The target was a DUF1801 domain-containing protein from Alphaproteobacteria. Its site was a largely helical surface rich in alanine and proline, with several charged side chains.

Target sequence: MSELEPIFAALRPLFERHARSCVVTADSPTAYYLGTHEVRAKDGYRTSFGGVEIKKNYVSAHVIPVYVHPDMLAPLSAALVKRMQGKSCFNFAKVDAPLFAELGALIDAGAARFRADGRLSP

The starting design was a 64-residue minibinder: DLPFPWDFYNFKGGPYADYYPMLKGLYRAYERARAAGDEEAMRRLERAIRQAQAALDAEMRRQQ

Predicted complex (target, then binder):
């Protein structure tokens, strides 16, 4: 098993604590994803809140609220910003507990913003 | 051996709040590795647990 498993094990609970407000859309040893309560009537697509997944060379954490509300990026440390790929994805190749704690706070803030938007249940 | 009950880490609030879920997840994965006899995974997870505990301890000292 890979060097990525400890990263996934550390990051997954940061999303799991929001499951009650979301819909769990993936739950496996390598992926944990949450959807919002917003479903498009046109095609039944459930919009994503985010999640975490083991990839080939890194663990990828997706925090969709920062894509919807880019102002949330402004207070992030340079170290966390360096882990970004795209507009809402953070990639990690090693355990970094303080950085993961910062990510957890971002996830919590994202949940609060989506709840205020009416996308998550209380 | 892992040194203390992570029920202490369920303490709500404060600057430590994000460390408790991380440690819970790491301990959970460690116990699965131990049950499977996967010593390589146990060593990797123990290193991660020690790092997270050290980071939590450092944060606690900063808040004094």
């Amino acid at each position: 098993m890979s060097e990525l498993e400890p990263i996934f094990a550390a990051l997954r609970p940061l999303f799991e604590r929001h499951a009650r407000s979301c819909v769990v859309t993936a739950d496996s040893p390598t992926a944990y994803y949450l959807g919002t309560h917003e479903v498009r009537a046109k095609d039944g697509y459930r919009t994503s809140f985010g999640g975490v997944e083991i990839k080939k060379n890194y663990v990828s954490a997706h925090v969709i609220p920062v894509y919807v509300h880019p102002d949330m990026l402004a207070p992030l440390s340079a170290a966390l910003v360096k882990r970004m790929q795209g507009k809402s994805c953070f990639n990690f190749a090693k355990v970094d507990a303080p950085l993961f704690a910062e990510l957890g706070a971002l996830i919590d803030a994202g949940a609060a913003r989506f709840r205020a938007d009416g996308r998550l249940s209380p | 051996d892992l040194p203390f009950p992570w029920d202490f880490y369920n303490f709500k609030g404060g600057p430590y709040a994000d460390y408790y879920p991380m440690l819970k997840g790491l301990y959970r994965a460690y116990e699965r590795a131990r049950a499977a006899g996967d010593e390589e995974a146990m060593r990797r997870l123990e290193r991660a647990i020690r790092q997270a505990q050290a980071a939590l301890d450092a944060e606690m000292r900063r808040q004094q």

Every structure and outcome below was computed, and no affinity was measured. Each variant was compared with the parent sequence, the best design up to that point.

The first variant combined P21I and R44L. Pro21, in the binder's first helix, rested on target Pro13; Arg44, in its second, touched target Glu3 and hydrogen-bonded to the Ser2 backbone. With these edits, the predicted complex was about as tight as before. Ile21 reached target Pro13 and Leu14, and Leu44 met Met1 and Glu3, so added packing may have offset the lost hydrogen bond. Neither edit was kept.

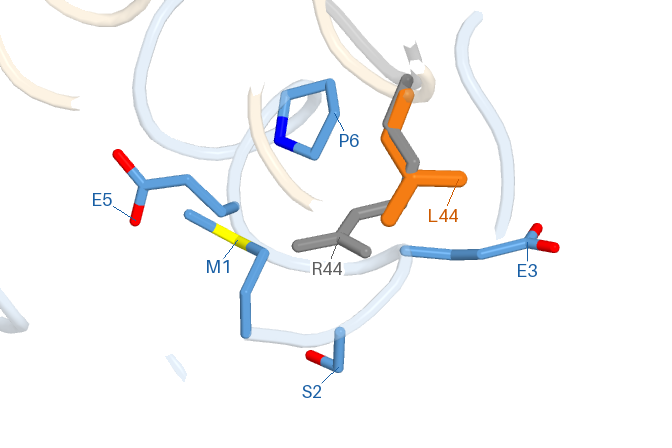
R44L near target Met1, Ser2 and Glu3, with the old side chain gray, the new one orange and target residues blue. Only one of the repeated predictions is pictured each time, with dashes for its possible hydrogen bonds; only those that persist from model to model count as bonds in the text.

L26N, R47K and A55V changed a leucine lying against target Pro6 and Ala10, an arginine grazing Glu3 and an alanine on Pro98. In silico, affinity declined sharply, and no reliable binding pose emerged. Polar asparagine probably suited the nonpolar patch poorly, although its effect was not isolated.

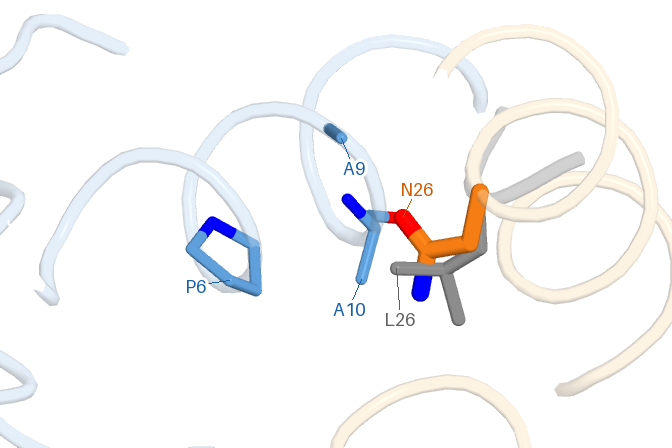
L26N overlaid on the parent pose, near target Pro6, Ala9 and Ala10.

Next came D18Q, M22D and Q51S. Binder Asp18 formed a salt bridge with target Arg17, Met22 covered target Ala10, Ala97, Phe100 and Ala101, and Gln51 hydrogen-bonded to the target backbone at Val95 and Ala97. The edits greatly decreased predicted affinity, leaving the binder's placement uncertain. Burying a charge in place of methionine was a plausible cause.

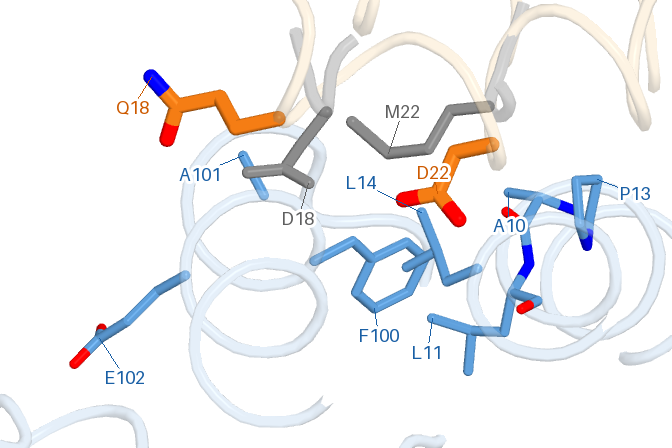
D18Q and M22D overlaid on the parent pose, near target Ala10, Leu14 and Phe100.

P21L, M22W and A48W altered the proline on target Pro13, the same methionine and an alanine against target Val95. The set was a heavy loser for predicted binding. No dependable complex was obtained, perhaps because the tryptophans were too bulky for closely apposed helices.

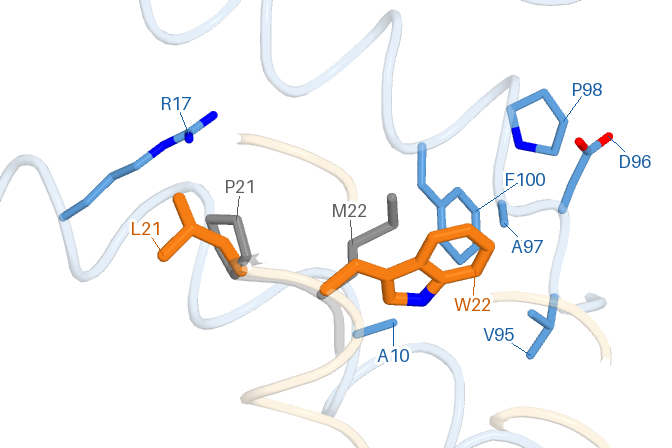
M22W and P21L overlaid on the parent pose, near target Ala10, Arg17 and Phe100.

W6L and K24A replaced residues with no lasting target contact, while the accompanying A52V enlarged one that grazed target Ala97. The computed effect on binding was strongly favorable. Val52 settled against Ala97, although binder Met22, Arg44 and Ala48 lost their respective contacts with target Ala97, Glu3 and Val95. Valine may have filled a gap, but the other edits could have acted through the binder's fold. All three entered the parent sequence.

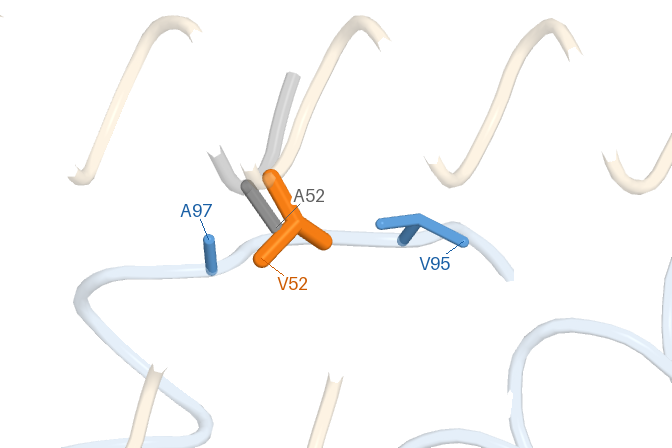
A52V beside target Val95 and Ala97.

P21E and G25V changed residues that now only brushed the target, the proline at Pro13, Leu14 and Arg17, the glycine at Ala9 and Pro13. With both swapped in, the binder was predicted to be far weaker. It had no well-defined pose, possibly because position 25 offered little room for a side chain.

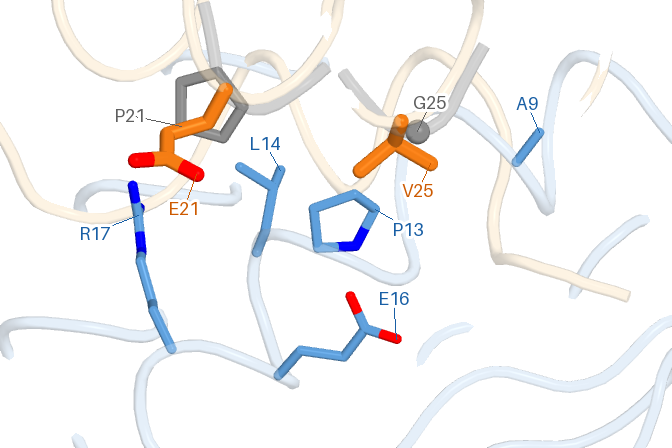
P21E and G25V overlaid on the parent pose, near target Ala9, Pro13 and Arg17.

Y19A and P21K replaced that proline and a tyrosine lying across target Ala97 and Ala101. When they were introduced, the modelled complex was much weaker. Lys21 kept the proline's light contacts, but Ala19 made no steady contact and binder Asp18 left target Gly104. Loss of the aromatic ring seemed the likelier cause.

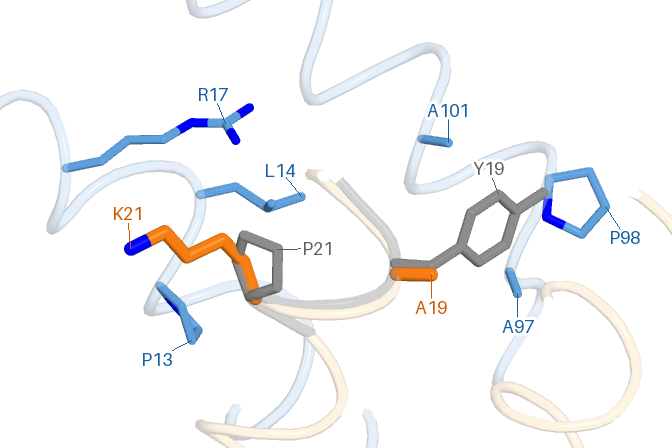
P21K and Y19A near target Pro13, Arg17, Ala97 and Ala101.

G25M and R28Y changed the glycine near target Ala9 and an arginine that paired with target Glu16 while sitting close to Arg12. Computed affinity fell far below that of the parent sequence. The binder adopted a different pose, with both new residues on target Thr25 and the methionine also against Gly35 and Tyr45 through Ser48. The shift suggested that the original face no longer fitted.

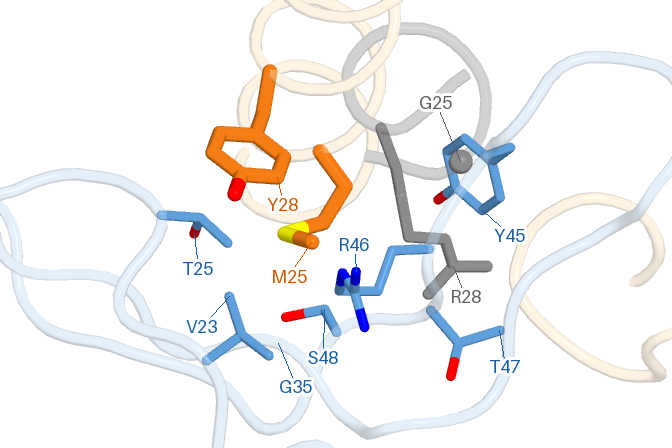
G25M and R28Y near target Thr25 and Tyr45 through Ser48, with the old binder overlaid on the new pose.

Y19I, A29I and L45V involved the tyrosine on target Ala97 and Ala101, an alanine skimming Ala9 and a leucine on Pro6. Introducing them sharply decreased expected affinity. Ile29 gained packing against target Glu5 and Ala9, but Ile19 lost steady contact and Val45 scarcely reached target Pro6. The losses apparently outweighed the gains.

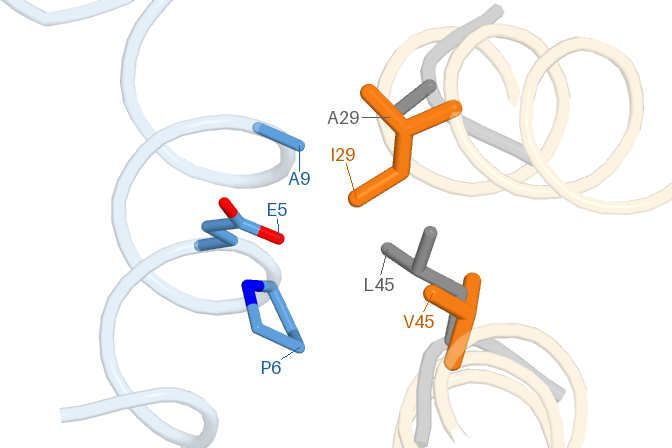
A29I and L45V beside target Glu5, Pro6 and Ala9.

D18E and R28W replaced the salt-bridge partners of target Arg17 and Glu16. The pair was about neutral for predicted binding and was not retained. Glu18 preserved its bridge, whereas Trp28 made no steady contact. The Glu16 bridge may have been worth little because target Arg12 repelled binder Arg28.

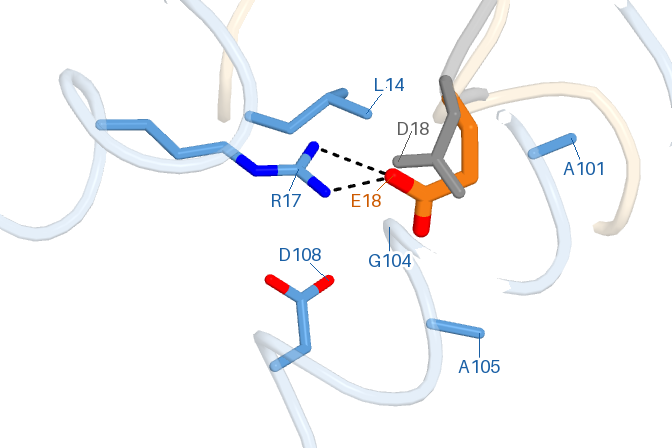
D18E near target Leu14, Arg17 and Asp108.

D18W, G25W and V52W put tryptophan at positions facing target Arg17, Pro13 and Ala97, respectively. The modelled effect on binding was strongly unfavorable, and the binder could not be placed reliably. So much added bulk probably held the helices apart.

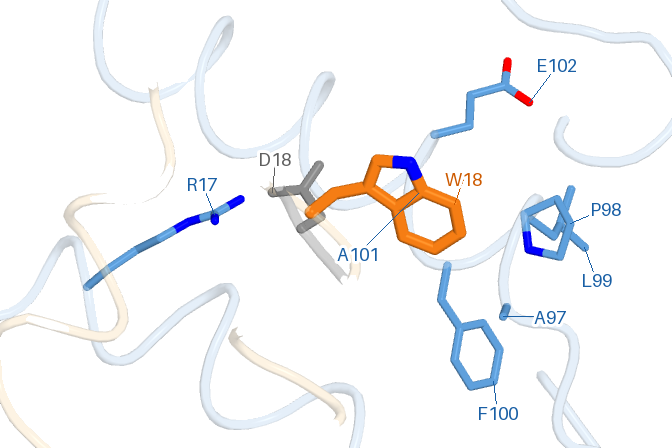
D18W overlaid on the parent pose, near target Arg17, Phe100 and Ala101.

Y19L, G25F and Q51M changed the tyrosine on target Ala97 and Ala101, the glycine near Pro13 and the glutamine hydrogen-bonded to the Val95 backbone. The binder ended up far weaker in the prediction, with no convincing pose. Crowding at position 25, the missing tyrosine and the loss of glutamine's amide could each have contributed.

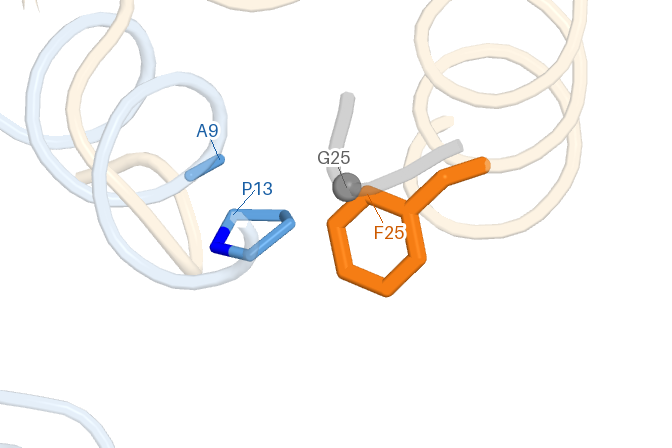
G25F overlaid on the parent pose, beside target Ala9 and Pro13.

L26P, R28H and L45S replaced both leucines on target Pro6 and the arginine paired with Glu16. With these in place, the predicted complex was much weaker and its geometry unresolved. Proline likely disturbed the first helix, while serine offered little nonpolar surface.

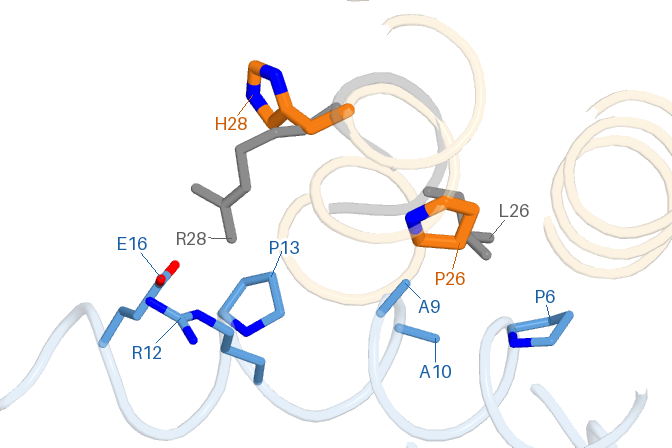
R28H and L26P overlaid on the parent pose, near target Pro6, Ala10 and Glu16.

Y20A and R44K altered a tyrosine without steady target contact and the arginine on target Ser2. In silico, affinity dropped steeply. Lys44 only grazed target Met1, Ser2 and Pro6, and binder Asp18 lost target Gly104. These small changes did not explain so large a drop; Tyr20 may have supported the binder's fold.

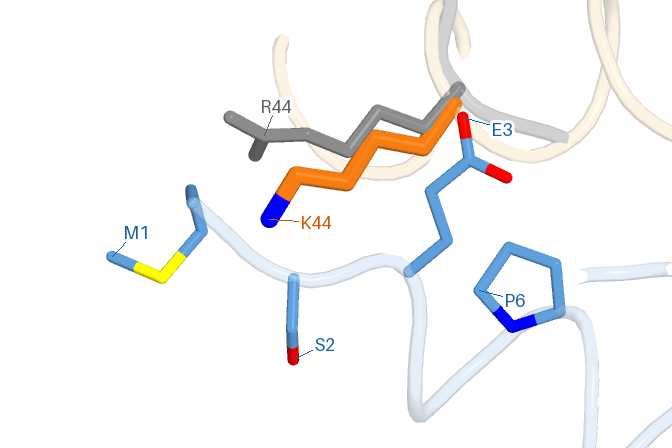
R44K near target Met1, Ser2, Glu3 and Pro6.

D18R and Y19V changed the aspartate lying between target Arg17 and Asp108 and the tyrosine on Ala97 and Ala101. Together they greatly reduced predicted affinity. Arg18 formed a salt bridge with target Asp108 instead of Arg17, while Val19 lost steady contact. The missing ring was again a likely cost, though the charge reversal could also have mattered.

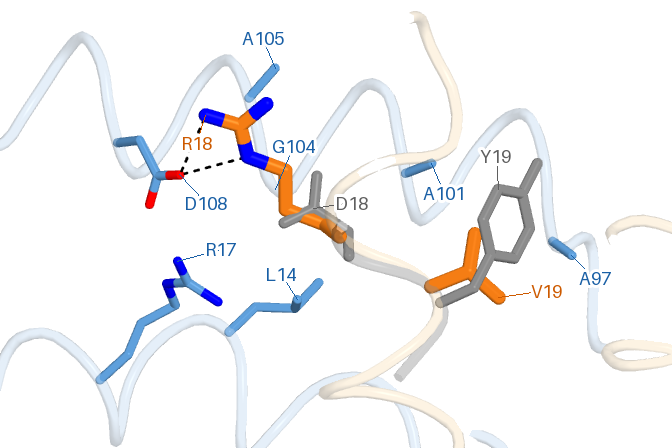
D18R and Y19V near target Arg17, Ala97, Ala101 and Asp108.

D7E changed a loop residue with no steady target contact, and D18F the aspartate that bridged to target Arg17 and touched Leu14, Ala101 and Gly104. The pair was a winner for predicted binding. Glu7 stayed out of contact, while Phe18 lay against target Arg17, Ala101, Gly104 and Ala105, and binder Arg44 regained target Glu3. Aromatic packing and relief of repulsion from target Asp108 plausibly outweighed the lost salt bridge, though neither edit was tested alone. Both joined the parent sequence.

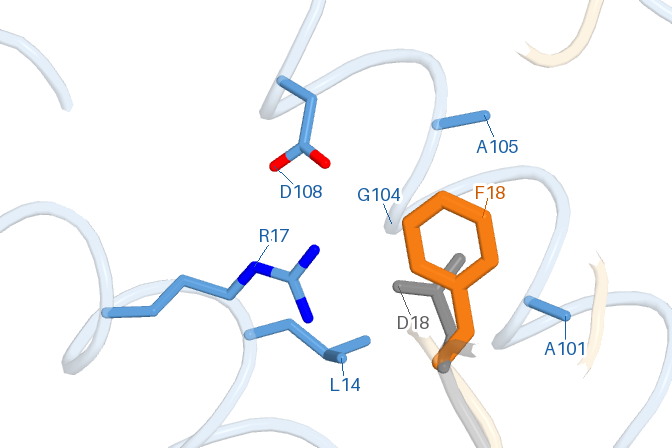
D18F near target Arg17, Ala101, Gly104 and Ala105.

R44E and V52L replaced the arginine on target Ser2 and Glu3 and the valine on Ala97. The swap left a binder predicted to be weaker. Leu52 still met target Ala97, but Glu44 only skimmed Ser2, Glu3 and Pro6, perhaps repelled by the target's glutamate.

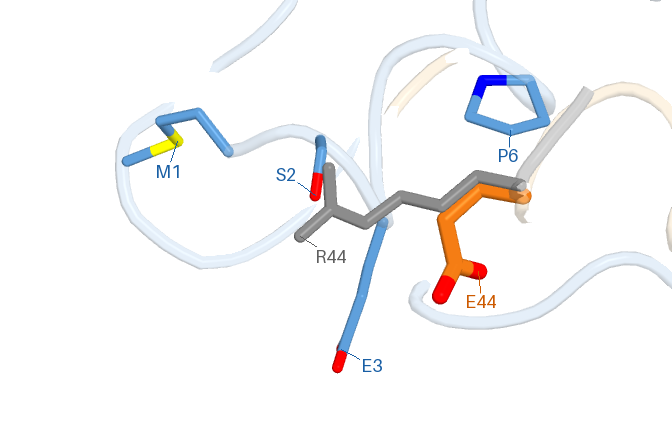
R44E near target Ser2, Glu3 and Pro6.

L26P and Q51M changed the leucine on target Pro6 and Ala10 and the glutamine against Val95. When they were introduced, the computed complex was far weaker, with no trustworthy pose. Proline, which lacks a backbone hydrogen-bond donor, probably disrupted the helix as well as removing leucine's packing.

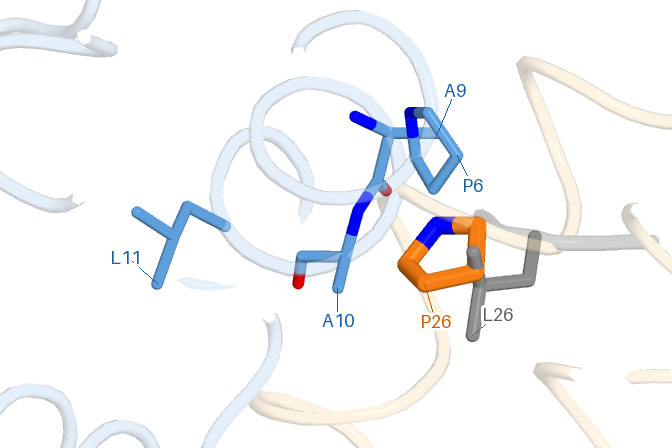
L26P overlaid on the parent pose, near target Pro6, Ala9 and Ala10.

The best design carried W6L, D7E, D18F, K24A and A52V, and was predicted to bind far better than the start: DLPFPLEFYNFKGGPYAFYYPMLAGLYRAYERARAAGDEEAMRRLERAIRQVQAALDAEMRRQQ

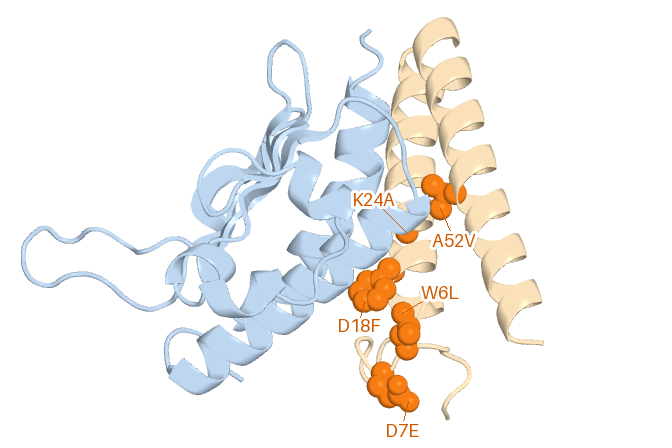
The final complex, with the target pale blue, the binder pale orange and side chains differing from the start as orange spheres.

Overall, the predictions favored a closely fitted, mostly nonpolar face. On the binder's first helix, this meant aromatic rings at 18 and 19 over the target surface from Ala97 to Ala105, a flexible methionine at 22 against Ala10, Leu14, Phe100 and Ala101, and leucine at 26 on Pro6 and Ala10. On the second, Leu45, Gln51, Val52 and Ala55 met target Pro6, Val95, Ala97 and Pro98, respectively, while arginines at 44 and 47 suited target Glu3. The salt bridge from binder Arg28 appeared dispensable.

The predictions disfavored variants that added a side chain at binder Gly25, removed the ring of Tyr19 or Tyr20, put aspartate or tryptophan at 22, placed asparagine or proline at 26, shortened Leu45 or made position 44 acidic. Because edits always came in groups, each of these preferences remained an inference.